# Fitting an antibody to a charged site on a DUF1413 protein

How does an antibody grip a surface that water already suits so well? This site on the DUF1413 domain-containing protein from Bacillota is crowded with glutamates and aspartates, alongside a loop bearing lysine, arginine and tyrosine. Covering a charged group costs it some of its water, and a binder must repay that cost with well-placed partners.

Target sequence: MPIVKLTLNDEYYEKLKKMAQAEQKSIQDYIRHTIFQIDTIFTPEEAVKRIREENFEIEDEFELPDVYGEDWTIERGPAGVFGKKFFNYVNAHPDLGIKFKDMGKYGRRAVYRIVKKDD

Starting antibody Fv: VH: QVQLVQSGAEVKKPGSSVKVSCKASGGDFSRYVYNWVRQAPGQGLEWMGGIDANLGRTNYAQKFQGRVTITADKSTSTAYMELSSLRSEDTAVYYCARAPLFKPRSLRLFDVWGQGTTVTVSS VL: QSVLTQPPSASGTPGQRVTISCSGSSSNLEDVPVNWYQQLPGTAPKLLIYDDDERPSGVPDRFSGSKSGTSASLAISGLQSEDEADYYCAARDESLRAQVFGGGIKLTVL

HC and LC mark the antibody's heavy and light chains, each numbered sequentially rather than by an antibody scheme. All structures and outcomes here are computed predictions about the interface, not measurements. Each mutant is compared with the parent, the best design so far.

## HC R31H and LC D31Y

Can rings stand in for two charged side chains? The modelled interaction gets far weaker, and the parent stays.

In the parent, HC Arg31 forms salt bridges with target Glu57 and Asp60, while LC Asp31 pairs with target Arg108. Tyrosine is neutral and histidine mostly so, making lost charge pairing a plausible cause. The mutant cannot be placed reliably on the target, however, and neither substitution can be blamed alone.

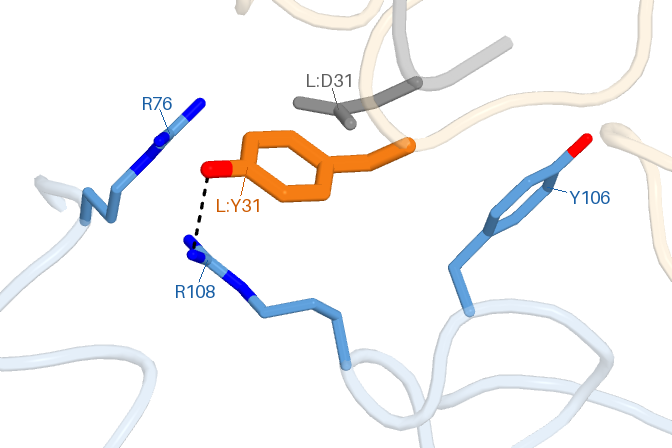
LC D31Y beside target Arg76, Tyr106 and Arg108, with the old side chain gray, the new one orange and target residues blue. Here and below, any dashes link polar atoms that lie close in one sampled model; the text goes by what most predictions agree on, which may be fewer bonds.

## HC N54Q

What does a longer amide do at HC position 54? The mutant ranks about the same and is set aside.

HC Asn54 hydrogen-bonds to target Glu54 and Asn55. Glutamine still rests against target Asn55 but bonds to its backbone instead, apparently an even trade.

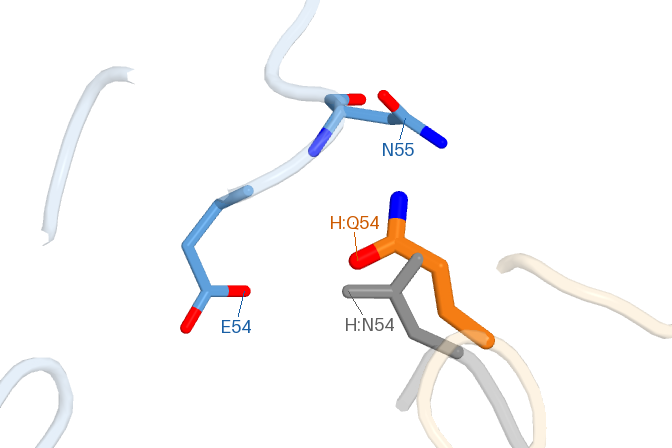
HC N54Q with target Glu54 and Asn55.

## HC P104A

Does the third HC loop need proline's ring? With alanine, the modelled interaction is essentially unchanged, so the parent stands.

HC Pro104 lies against target Glu61 and Val111. Alanine keeps the contact with Val111, and its backbone hydrogen-bonds to Glu61. Removing the ring frees a backbone NH, which may compensate for lost packing.

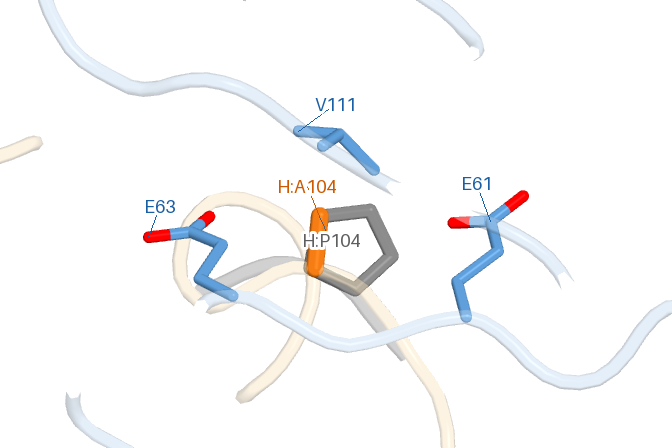
HC P104A with target Glu61, Glu63 and Val111.

## HC F102L and LC D52A

What if an aromatic ring becomes leucine while an aspartate becomes alanine? This mutant ranks far lower and is dropped.

HC Phe102 sits against target Phe56 and Asp60 and pairs its backbone with that of target Glu61. LC Asp52 hydrogen-bonds to target Tyr106, which alanine's side chain cannot do. Without a dependable model of the mutant complex, either substitution could be responsible.

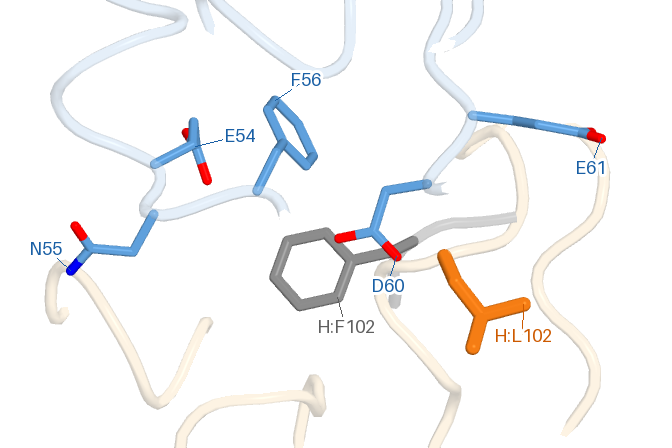
HC F102L near target Phe56, Asp60 and Glu61.

## HC R31K

Is one positive charge as good as another at HC position 31? Lysine makes the modelled interaction far weaker, so arginine stays.

No trustworthy pose emerges, but this time there is only one substitution to blame. Arginine's broad guanidinium group can donate hydrogen bonds in several directions, and probably spans target Glu57 and Asp60 in a way that lysine's compact amine cannot.

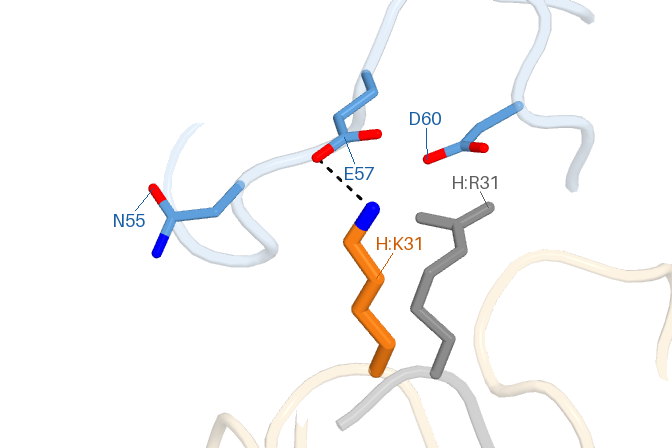
HC R31K with target Asn55, Glu57 and Asp60.

## LC D53Y and LC R97G

What happens when the LC gives up a charge of each sign? The mutant ranks lower, and both substitutions are left behind.

LC Asp53 forms a salt bridge with target Lys105, whereas tyrosine merely leans against that lysine. LC Arg97 only grazes target Glu70, and glycine makes no lasting contact. The lost salt bridge is a reasonable suspect, although glycine could also loosen its loop.

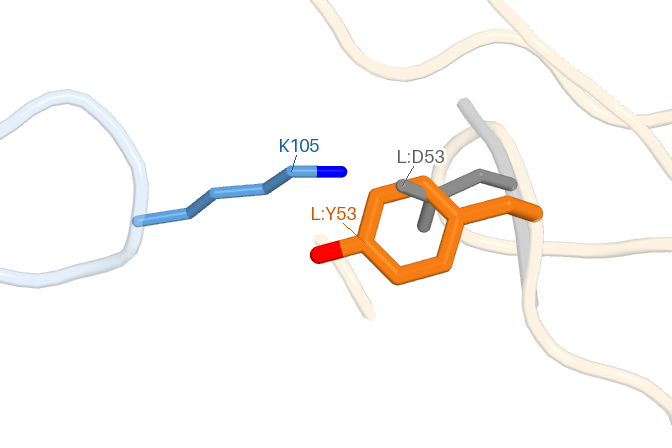
LC D53Y beside target Lys105.

## HC F102N

How does a small amide fare in place of HC Phe102? The modelled interaction gets stronger, and this mutant becomes the parent.

Asparagine gives up target Phe56 but retains the contact with target Asp60 and the backbone pairing with target Glu61. Elsewhere, HC Leu55 settles against target Glu54 and Asn55, and HC Asn54 shifts its hydrogen bond to the latter's backbone. A polar side chain may suit these acidic surroundings better. Since the ring is dispensable, the earlier loss with HC F102L and LC D52A points to leucine itself, the missing aspartate, or both.

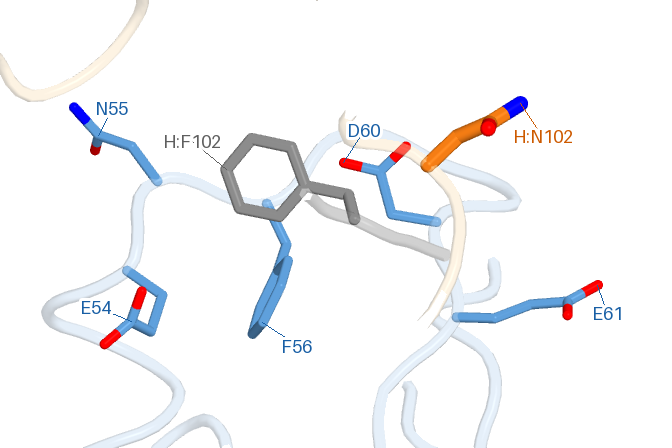
HC F102N near target Phe56, Asp60 and Glu61.

## HC L55R, HC P104R and LC R97K

Does an acidic site welcome two new HC arginines, along with an arginine-to-lysine swap in the LC? The mutant ranks lower, leaving the parent in place.

HC Arg55 gains a salt bridge to target Glu54 but loses leucine's contact with target Asn55. HC Pro104 now lies along target Glu61, Phe62 and Glu63; arginine there pairs with Glu63 and leaves Glu61. LC position 97 stays peripheral. The new salt bridges may not repay the cost of dehydrating and ordering long side chains.

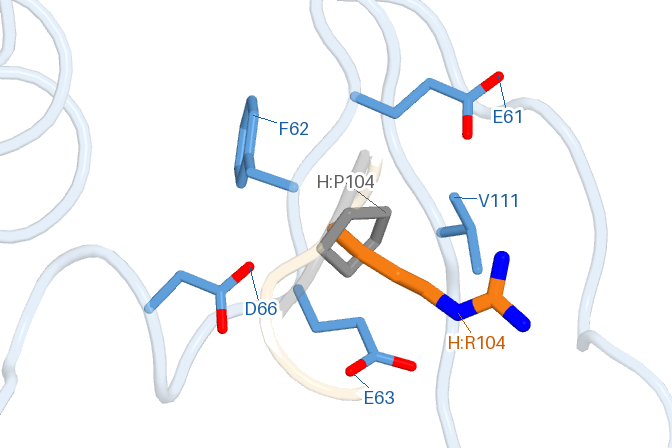
HC P104R among target Glu61, Phe62, Glu63 and Val111.

## HC L55N and HC L101R

Suppose two leucines become an asparagine and an arginine: which way does the design move? It ranks higher, and both substitutions are carried forward.

HC Asn55 replaces leucine's packing with a hydrogen bond to target Glu54. HC Leu101 has no stable partner in the target, but arginine reaches the backbone of target Glu54 and Asn55. Both new residues offer donors to an oxygen-rich patch, a likely benefit, though their shares cannot be separated.

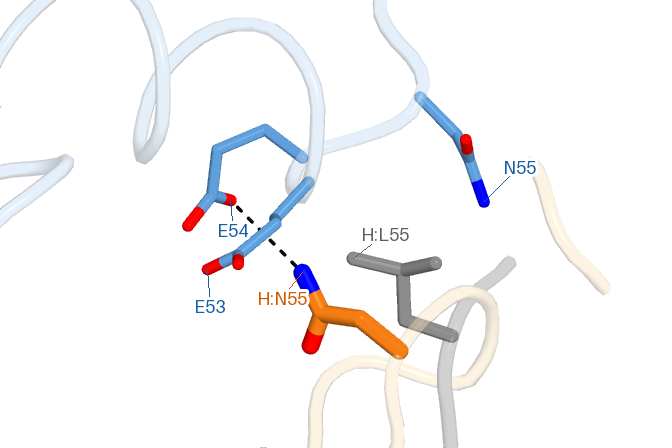
HC L55N with target Glu53, Glu54 and Asn55.

## HC S30N, HC N54Q and LC V32T

Do three modest substitutions add up to anything? The ranking hardly moves, and the parent is retained.

HC position 30 stays clear of the target, and LC position 32 only brushes target Tyr106 and Arg109 with either side chain. HC Gln54 exchanges a hydrogen bond to target Asn55 for packing, so the longer amide again appears tolerated.

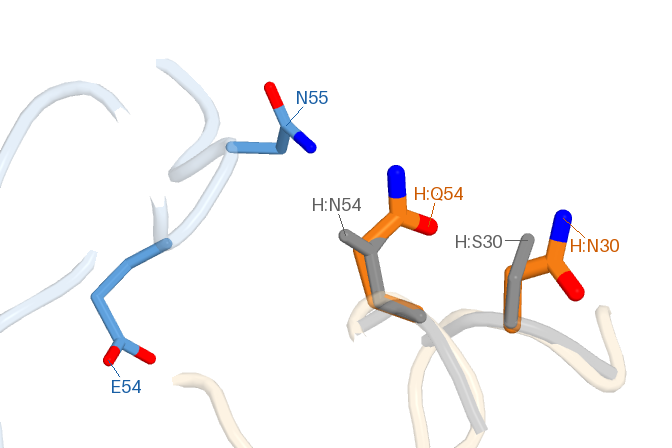
HC N54Q and HC S30N with target Glu54 and Asn55.

## HC R105V, HC L107S and LC D31W

What follows when two charges give way to valine and tryptophan, and a leucine to serine? The modelled interaction gets stronger, and all three substitutions enter the new parent.

LC Trp31 gives up aspartate's salt bridge to target Arg108 and lies against both that arginine and target Tyr106, partners well suited to a broad aromatic ring. LC Glu94 takes over the charge pairing. HC Val105 keeps arginine's packing and backbone hydrogen bond to target Asp66, while HC position 107 makes no persistent contact before or after.

Tryptophan is the tempting explanation, but it is not tested alone. The result does suggest that the earlier loss with HC R31H and LC D31Y owes more to removing HC Arg31.

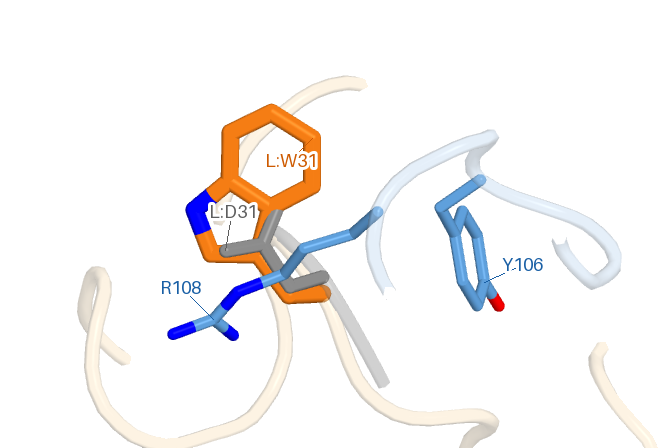
LC D31W with target Tyr106 and Arg108.

## LC S26D and LC D51G

Does it matter if the LC gains one aspartate and loses another? The modelled interaction holds about level, and neither substitution is kept.

LC position 26 remains off the interface. LC Gly51 loses aspartate's salt bridge to target Lys105 but preserves the hydrogen bond from its own backbone. That lysine also pairs with LC Asp52 in the parent, which may cushion the loss.

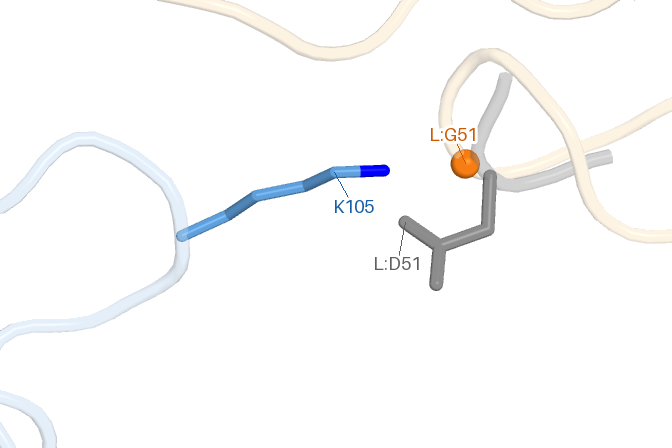
LC D51G beside target Lys105.

## HC R101G, HC P104S and HC V105R

Can the third HC loop move its arginine while taking on glycine and serine? The mutant ranks far lower and is discarded.

HC Gly101 loses arginine's bonds to the backbone of target Glu54 and Asn55. HC Ser104 bonds to target Glu63 but lacks proline's contact with target Glu61. HC Arg105 keeps its backbone bond to target Asp66 without valine's packing. Lost contacts and a floppier loop could both contribute.

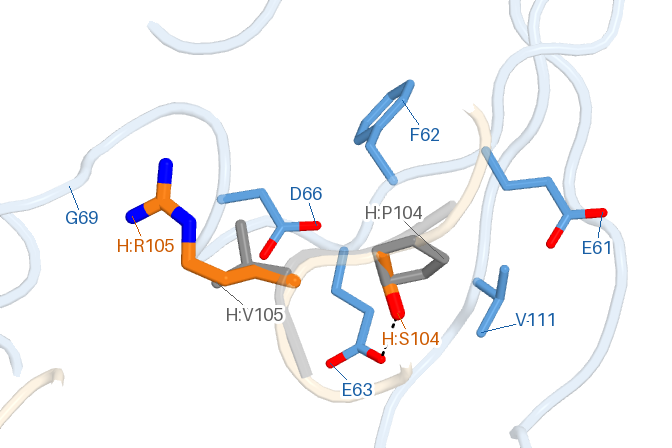
HC P104S and HC V105R near target Glu61, Phe62, Glu63 and Asp66.

## HC N54D and HC P104N

What if an amide becomes an acid and the proline becomes an amide? The modelled interaction gets far weaker, and the parent remains.

HC Asp54 loses asparagine's hydrogen bond to target Asn55 and scarcely reaches it, perhaps repelled by nearby target acids. HC Asn104 bonds to target Glu63 but surrenders proline's packing against target Glu61 and Phe62, and HC Lys103 no longer rests on that Glu61. Alanine is tolerated at HC position 104 in an earlier parent, so losing proline need not be the whole explanation.

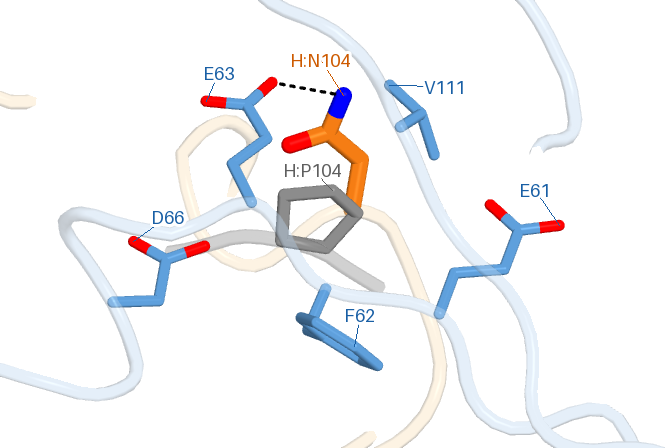
HC P104N among target Glu61, Phe62 and Glu63.

## What this target wants from a binder

The best design carries HC L55N, L101R, F102N, R105V and L107S, together with LC D31W. It ranks far higher than the start, and its interface is predicted with confidence.

Final sequence: VH: QVQLVQSGAEVKKPGSSVKVSCKASGGDFSRYVYNWVRQAPGQGLEWMGGIDANNGRTNYAQKFQGRVTITADKSTSTAYMELSSLRSEDTAVYYCARAPRNKPVSSRLFDVWGQGTTVTVSS VL: QSVLTQPPSASGTPGQRVTISCSGSSSNLEWVPVNWYQQLPGTAPKLLIYDDDERPSGVPDRFSGSKSGTSASLAISGLQSEDEADYYCAARDESLRAQVFGGGIKLTVL

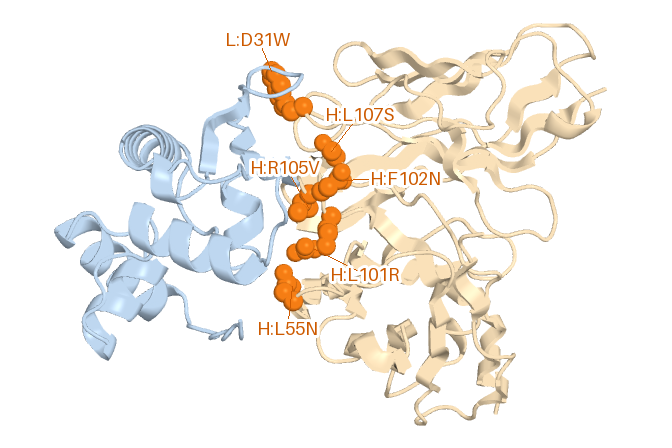
The final complex, with the target pale blue, the antibody pale orange and side chains that differ from the start as orange spheres.

Against the target's acidic stretch, the predictions favor precisely placed hydrogen-bond donors. The clearest preferences are arginine at HC position 31, bridging target Glu57 and Asp60, and asparagine over phenylalanine at HC position 102. Around target Glu54 and Asn55, the favored arrangement has neutral amides at HC positions 54 and 55, joined by HC Arg57 and Arg101. HC Asn102, Pro104 and Val105 follow the target from Glu61 to Asp66 through backbone bonds and compact packing.

Against the target's basic loop, the predictions favor aromatic surface backed by acids. LC Trp31 covers target Tyr106 and Arg108, LC Asp52 engages target Lys105 and Tyr106, and LC Glu94 pairs with target Arg108 and Arg109.

The predictions argue against replacing HC Arg31, even with lysine. Less certainly, because these substitutions come in groups, they disfavor an acid at HC position 54, glycine at HC position 101, removing LC Asp52 or Asp53, and adding arginines at HC positions 55 and 104 on the strength of charge alone.